The target was an arginine transporter from Loktanella, represented by a sequence that may be a single domain of the protein. Its site consisted mainly of helices and adjoining loops, with a mixture of nonpolar, polar and charged side chains.

Target sequence: MRIIFLGLALVTLNSCGAGVRGEMGKACMASGRSAANSALCSCVQKTANGTLTNRDQKLASTFFEDPQKAQDIRQSDSSTHEAFWTRYRKFTGQAERSCR

The starting binder was an antibody Fv: VH: QVQLVESGGGLIQPGGSLRLSCAASGFLIDFYWVSWVRQAPGKGLEWVSVIYLSGVTYYADSVKGRFTISRDNSKNTLYLQMNSLRAEDTAVYYCARQPLFNPTIAYWGQGTLVTVSS VL: QSALTQPPSASGSPGQSVTISCTGTSSKIGKKTPFSWYQQHPGKAPKLMIYEDSQRFSGVPDRFSGSKSGNTASLTVSGLQAEDEADYYCSSYINSYKQRVFGGGTKLTVL

Co-folded model of the target and the binder:
Amino acid sequence: MRIIFLGLALVTLNSCGAGVRGEMGKACMASGRSAANSALCSCVQKTANGTLTNRDQKLASTFFEDPQKAQDIRQSDSSTHEAFWTRYRKFTGQAERSCR
Amino acid sequence: QVQLVESGGGLIQPGGSLRLSCAASGFLIDFYWVSWVRQAPGKGLEWVSVIYLSGVTYYADSVKGRFTISRDNSKNTLYLQMNSLRAEDTAVYYCARQPLFNPTIAYWGQGTLVTVSS
Amino acid sequence: QSALTQPPSASGSPGQSVTISCTGTSSKIGKKTPFSWYQQHPGKAPKLMIYEDSQRFSGVPDRFSGSKSGNTASLTVSGLQAEDEADYYCSSYINSYKQRVFGGGTKLTVL
Repeated sequence: MRIIFLGLALVTLNSCGAGVRGEMGKACMASGRSAANSALCSCVQKTANGTLTNRDQKLASTFFEDPQKAQDIRQSDSSTHEAFWTRYRKFTGQAERSCR
Repeated sequence: QVQLVESGGGLIQPGGSLRLSCAASGFLIDFYWVSWVRQAPGKGLEWVSVIYLSGVTYYADSVKGRFTISRDNSKNTLYLQMNSLRAEDTAVYYCARQPLFNPTIAYWGQGTLVTVSS
Repeated sequence: QSALTQPPSASGSPGQSVTISCTGTSSKIGKKTPFSWYQQHPGKAPKLMIYEDSQRFSGVPDRFSGSKSGNTASLTVSGLQAEDEADYYCSSYINSYKQRVFGGGTKLTVL
């Protein structure tokens, strides 16, 4: 699904659109209110691509609207959720270092 | 660079009201979870309140019903409205922001002192 | 209510290692609830050192390490330096992650 981005992103319209079309980038952009978010959300998507599976990204994308869901998954005894959380910690650590 | 600058502290009598402000720069206030944490003189840190992206708020039991956290996205500013102030509310009040995607508290302002004394 | 308990003080000599403990009451701190650690020099705001039990925050030297066993988190400072003299606070959550709590703090003295 292509995200139509309007406003102050004139300099980087194509890279904003391309960089934020993944599940994580789309959710990130939907939670923000400024064109300045496109650089951050593109970086988030790139980091997710290197640390999270596609299935992981679909799940993690829901955390932007519901941060409590991330905490519920952390507490889960499900082996699937525990494995996800290990990859998610790697993602969040790398995003903090790389995406400011 | 992420910066948080608190203001509005001062001396107030018990039962009074005061509004603290926290001006954010280097990030958008409505894109991160932002919090108030306080520290009474010579004492430890006490979490006060948080506002999430969605606008949902949570409070420490010690301030619930008296304090209200809010934000003005057009001014990129966080607020703490403090009513029915008590001597035990005397503290340096910090505003603070989480890291990206981690619910801990990473970026802190320098704090503003509130003294509640008769 | 003492959800998190820390020793009030700790000390070590330059070059040595010091470990600061933080114990949560099991009735208030969930079994998988993460711990974080903050350093605070006098007159300064706290600085995040460790989060998610063992992950160093950006810019924190690797001589700071964190671990957790059961309800007890530990911060270890190896190769102790004069600038490590500060107050150290652990932090975690109660009420299903809705409320953050801090320990009472540990004053670390470098001898």

Residues were numbered sequentially along each chain, not by an antibody convention. All structures and binding effects were model predictions, and experiments might show otherwise.

The first round tested light-chain F57W+Y97F. Phe57, in CDR-L2, lay against target Glu96, and Tyr97, in CDR-L3, rested on target Gln71, Arg74 and Gln75. Once both changes were made, the predicted interaction was about the same, and the starting design remained the current lead. Trp57 had no steady contact, while Phe97 kept the glutamines but lost Arg74. This suggested that neither the tyrosine hydroxyl nor the Phe57 contact was essential.

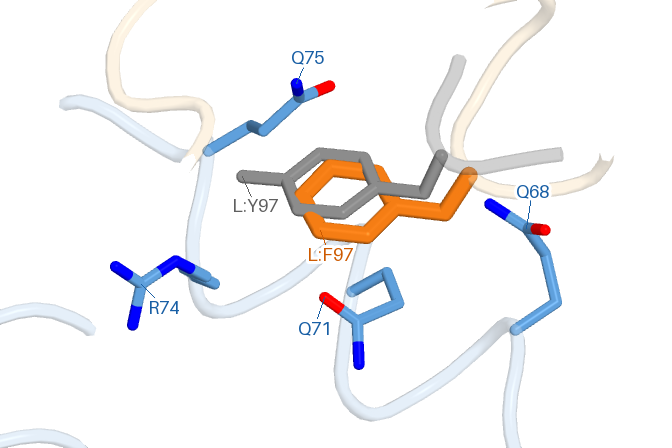
Light-chain Y97F is shown with the old side chain in gray, the new one in orange, and target Gln68, Gln71, Arg74 and Gln75 in blue. Here and below, any dashes link polar atoms that lie close in one sampled model; a bond that most other predictions lack is treated as absent in the text.

Round two tested heavy-chain Y107N in CDR-H3, where the tyrosine hydrogen-bonded to target Glu96. With Y107N, predicted binding came out weaker than for the current lead, and the change was dropped. The variant could not be placed reliably on the target. Asparagine can also donate a hydrogen bond, but it may have been too short to reach the carboxylate.

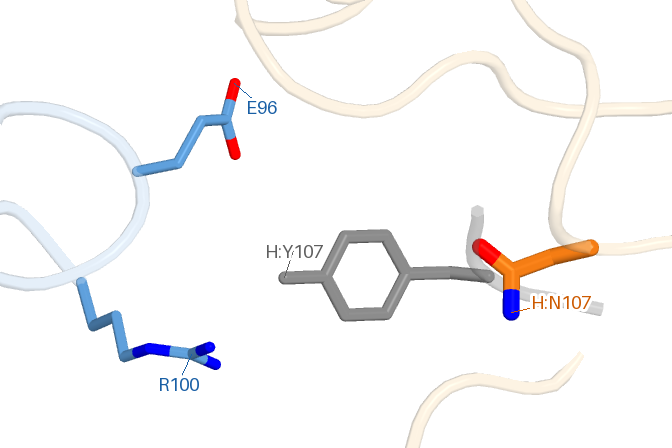
Heavy-chain Y107N is shown beside target Glu96 and Arg100.

Round three introduced light-chain K32T in CDR-L1. The lysine formed salt bridges with target Asp77 and Glu82, lay against Gln75, and made backbone-mediated hydrogen bonds with Arg74 and Ser76. Applied to this binder, K32T was predicted to be detrimental to binding, so lysine stayed. No dependable pose emerged, but a short, neutral threonine presumably could not replace a long, positive side chain at this acidic patch.

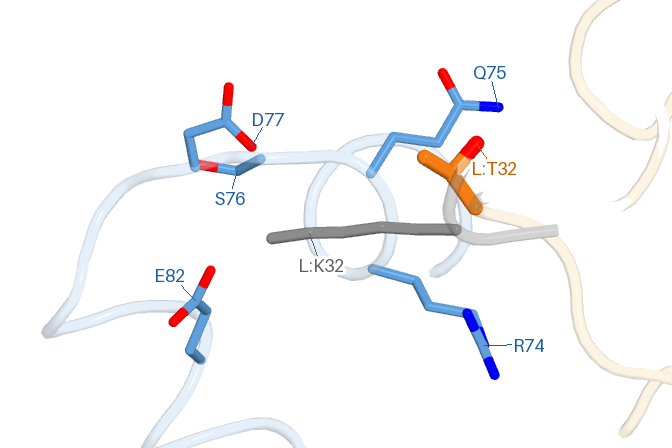
Light-chain K32T is overlaid on the earlier design's pose, with target Arg74, Gln75, Ser76, Asp77 and Glu82.

Round four examined heavy-chain W33H in CDR-H1, where the indole rested on target Pro67. Once W33H was made, the modelled interaction was preserved at about the level of the current lead, which was left unchanged. His33 also lay against Pro67, so a smaller aromatic ring appeared sufficient for this contact.

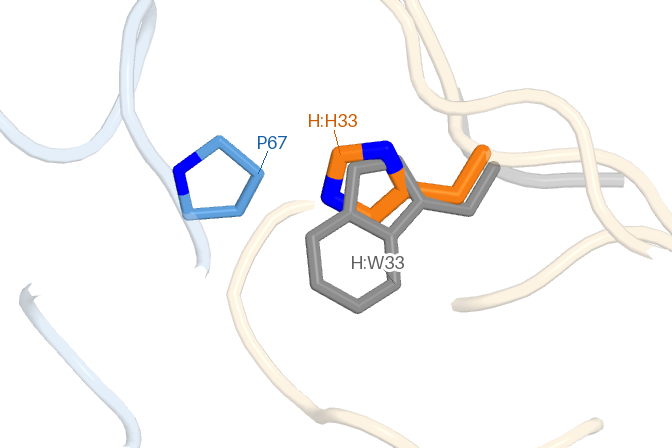
Heavy-chain W33H is shown next to target Pro67.

Round five combined heavy-chain L100F + light-chain E52D. Leu100, in CDR-H3, touched target Leu40, and Glu52, in CDR-L2, formed a salt bridge with target Arg74. With this pair, computed binding came out weaker than for the current lead, and neither change was kept. The variant's placement was uncertain. The bulkier ring or the shorter acid could have been responsible, and this round did not separate them.

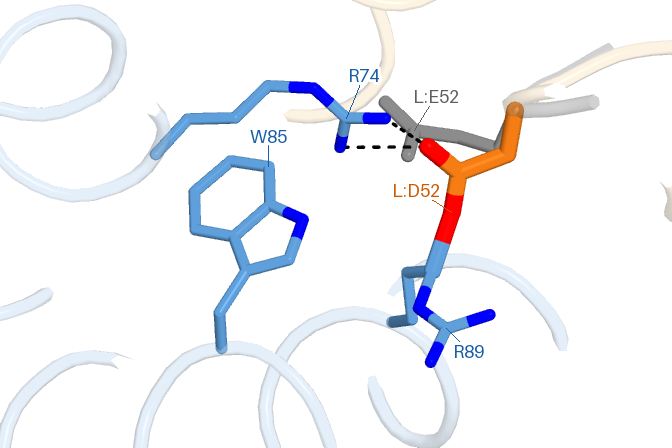
Light-chain E52D is shown with target Arg74, Trp85 and Arg89.

Round six tested heavy-chain L53M in CDR-H2, where leucine only grazed target Phe64. L53M was predicted to be beneficial for binding, and the variant became the current lead. Met53 settled against Phe64, probably because its longer, flexible side chain reached the ring more easily. Elsewhere in the heavy chain, Ser54 gained a backbone hydrogen bond with target Arg33, Arg97 a salt bridge with target Glu96, and Pro103 a contact with target Gln71. Heavy-chain Phe31 and Phe101 lost contact with target Gly32 and Thr92, respectively, and light-chain Lys32 lost its bond to target Ser76. Part of the benefit may therefore have come from a wider adjustment of the interface.

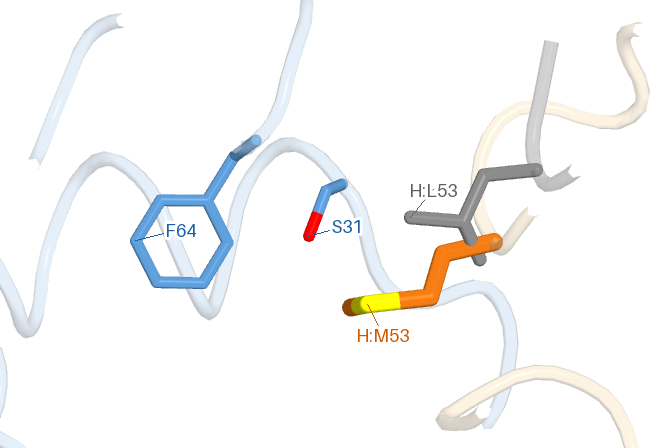
Heavy-chain L53M is shown beside target Ser31 and Phe64.

Round seven introduced light-chain T33D+N95L. Thr33, in CDR-L1, made marginal contact with target Gln75. Asn95, in CDR-L3, hydrogen-bonded to target Gln68 and Asp72 and lay against Gln71 and Gln75. Once the pair was in place, the predicted interaction was strengthened, and both changes were carried forward. Asp33 hydrogen-bonded to Gln75, while Leu95 gave up the asparagine's hydrogen bonds but stayed against Gln71 and Gln75.

In the same model, light-chain Lys32 recovered its links to target Ser76 and Asp77, and heavy-chain Phe101 again met target Thr92. Packing was lost between heavy-chain Asp30 and target Arg33, light-chain Pro34 and target Gln75, and light-chain Glu52 and target Arg74. A better fit around Gln75 was a plausible explanation, although neither change could be credited alone.

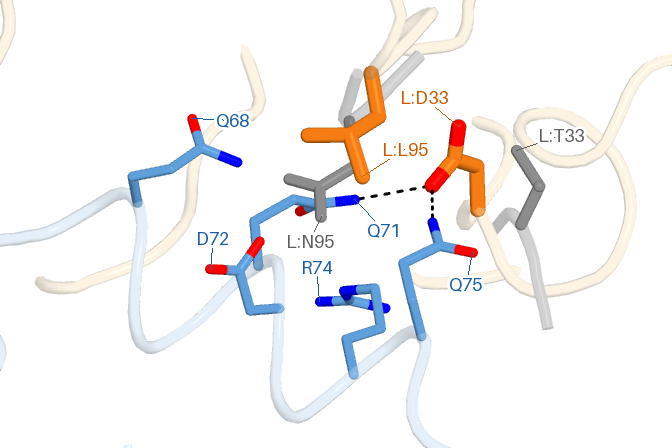
Light-chain T33D+N95L is shown with target Gln68, Gln71, Asp72, Arg74 and Gln75.

Round eight tested heavy-chain M53W+P99Y. In the current lead's model, Met53 now only brushed target Ser31 and Phe64, while Pro99, in CDR-H3, rested on target Glu96. With these changes, predicted binding came out weaker, and both were discarded. Trp53 lay against Ser31 and Phe64 and hydrogen-bonded to the latter's backbone, and Tyr99 touched target Thr92 and Glu96. New hydrogen bonds also reached target Trp85 and Tyr88. However, heavy-chain Leu100 and Phe101 lost target Ala95 and Thr92, respectively, and light-chain Phe57 lost target Glu96. The larger rings may have displaced packing worth more than the contacts they added.

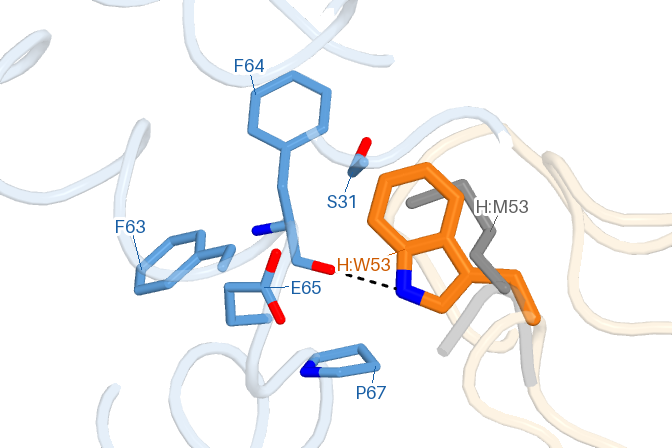
Heavy-chain M53W is shown with target Ser31, Phe63, Phe64, Glu65 and Pro67.

Round nine examined light-chain Q55D in CDR-L2, where glutamine scarcely reached target Arg89. Applied to this binder, Q55D was predicted to benefit binding, and it joined the current lead. Asp55 formed a salt bridge with Arg89. Turning a glancing neutral contact into a charge pair was the likely source of the gain.

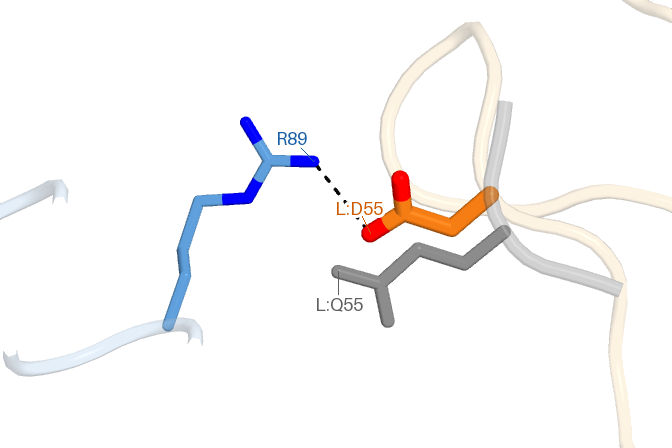
Light-chain Q55D is shown beside target Arg89.

Round ten introduced heavy-chain P103T in CDR-H3, where proline lightly touched target Arg74. Once P103T was made, the modelled interaction was severely undermined, and proline was retained. Thr103 lay against target Gln71, which did not explain so large a loss. Proline restricts the backbone and may have held the loop in a useful shape.

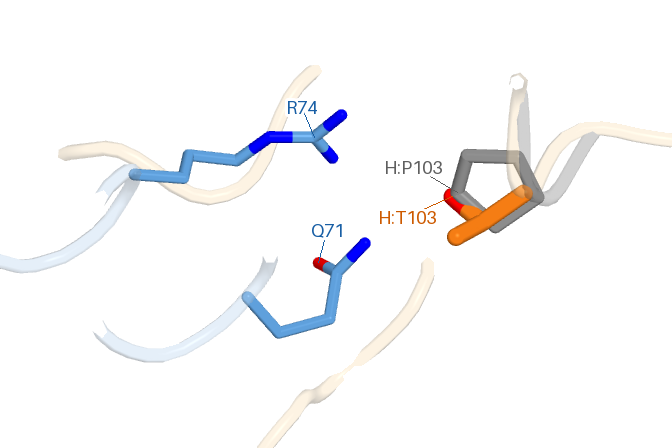
Heavy-chain P103T is shown with target Gln71 and Arg74.

Round eleven combined heavy-chain L28F+F101Y. Leu28, in CDR-H1, contacted target Ala36 and Asn37, and Phe101, in CDR-H3, sat among target Val44, Phe64, Phe91, Thr92 and Ala95. With this pair, computed binding came out far weaker than for the current lead, and neither change was kept. No reliable pose was obtained. Burying a tyrosine hydroxyl in a largely nonpolar pocket could have been costly, but an effect of L28F could not be excluded.

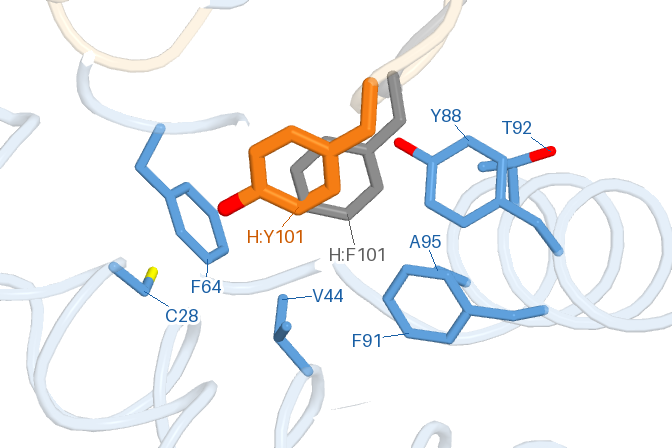
Heavy-chain F101Y is shown with target Cys28, Val44, Phe64, Tyr88, Phe91, Thr92 and Ala95.

Round twelve tested heavy-chain P99I, replacing the proline that rested on target Glu96. P99I was predicted to be highly detrimental to binding and was set aside. Ile99 still touched Glu96, so the contacts offered no explanation. Together with the earlier variant containing P99Y, the result was consistent with a role for this proline in shaping CDR-H3.

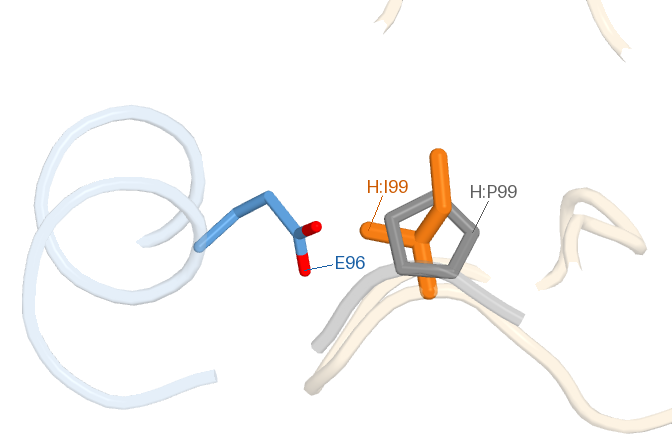
Heavy-chain P99I is shown next to target Glu96.

Round thirteen examined heavy-chain L100F alone. In the current lead, Leu100 lay against target Ala95 and Glu96 and made a backbone hydrogen bond with the latter. Once L100F was made, the predicted interaction was greatly weakened, and leucine stayed. Phe100 kept those contacts and added target Val44 and Phe91, but neighboring heavy-chain Phe101 lost Val44, Phe91 and Ala95. The new ring appeared to compete for a pocket that Phe101 already filled well.

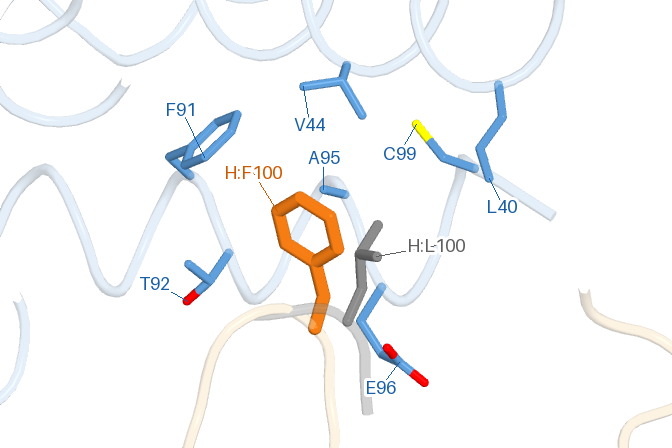
Heavy-chain L100F is shown with target Leu40, Val44, Phe91, Thr92, Ala95, Glu96 and Cys99.

Round fourteen introduced heavy-chain F31G in CDR-H1, where the ring covered target Cys28 and Leu40. With F31G, predicted binding came out far weaker than for the current lead, and the change was dropped. Gly31 made a backbone hydrogen bond with target Arg33, which apparently could not compensate for the lost hydrophobic packing. Glycine may also have loosened the loop.

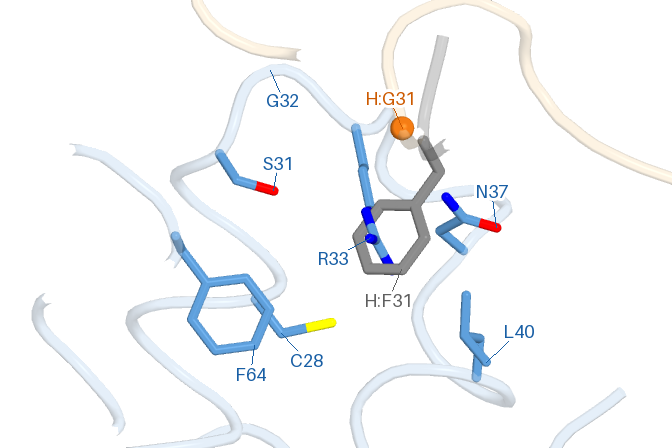
Heavy-chain F31G is shown with target residues including Cys28, Arg33, Asn37 and Leu40.

Round fifteen tested heavy-chain L100R, again replacing the leucine beside target Ala95 and Glu96. Applied to this binder, L100R was predicted to be strongly detrimental to binding and was not adopted. The variant could not be positioned with confidence. Like phenylalanine, arginine may have been too large here, and its charge would have suited the nearby nonpolar pocket poorly.

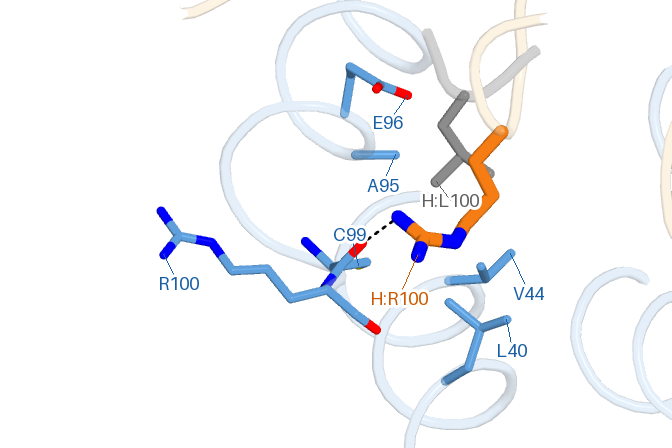
Heavy-chain L100R is shown with target Leu40, Val44, Ala95, Glu96, Cys99 and Arg100.

The best design overall was the lead from round nine, carrying heavy-chain L53M and light-chain T33D+N95L+Q55D. It was predicted to bind far better than the starting design, and its interface was modelled with moderate confidence.

Final sequence: VH: QVQLVESGGGLIQPGGSLRLSCAASGFLIDFYWVSWVRQAPGKGLEWVSVIYMSGVTYYADSVKGRFTISRDNSKNTLYLQMNSLRAEDTAVYYCARQPLFNPTIAYWGQGTLVTVSS VL: QSALTQPPSASGSPGQSVTISCTGTSSKIGKKDPFSWYQQHPGKAPKLMIYEDSDRFSGVPDRFSGSKSGNTASLTVSGLQAEDEADYYCSSYILSYKQRVFGGGTKLTVL

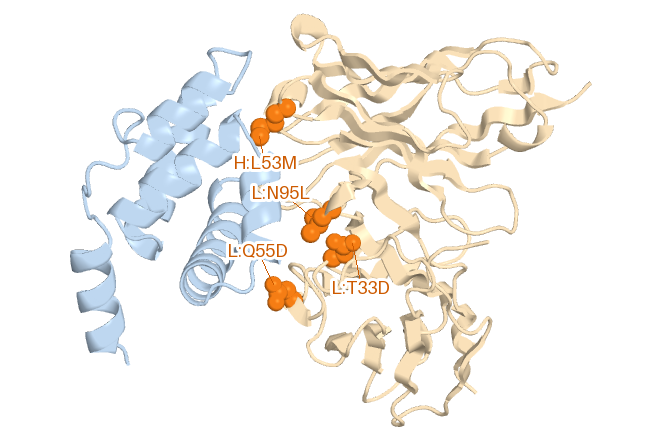
The whole final complex is shown with the target in pale blue, the binder in pale orange, and the side chains that differ from the start as orange spheres.

Taken together, the predictions favored a closely fitted hydrophobic center supplied by the heavy chain. Phe101 filled the pocket around target Val44, Phe64 and Phe91, with a modestly sized Leu100 beside it, and Phe31 covered target Cys28 and Leu40. Methionine was preferred to leucine at heavy-chain position 53, while position 33 accepted either tryptophan or histidine. Heavy-chain Pro99 and Pro103 were best retained, probably for loop shape.

Around that center, the predictions favored complementary polar groups with enough reach. Heavy-chain Arg97 and Tyr107 engaged target Glu96, light-chain Lys32 met target Asp77 and Glu82, and light-chain Glu52 and Asp55 paired with target Arg74 and Arg89. Light-chain Asp33 and Leu95 were favored as a pair near target Gln75. The predictions disfavored shortening heavy-chain Tyr107 or light-chain Lys32, removing the ring of heavy-chain Phe31, and adding bulk, charge or possibly a hydroxyl at the hydrophobic tip of CDR-H3. New contacts were not favored when they came at the expense of that loop's packing.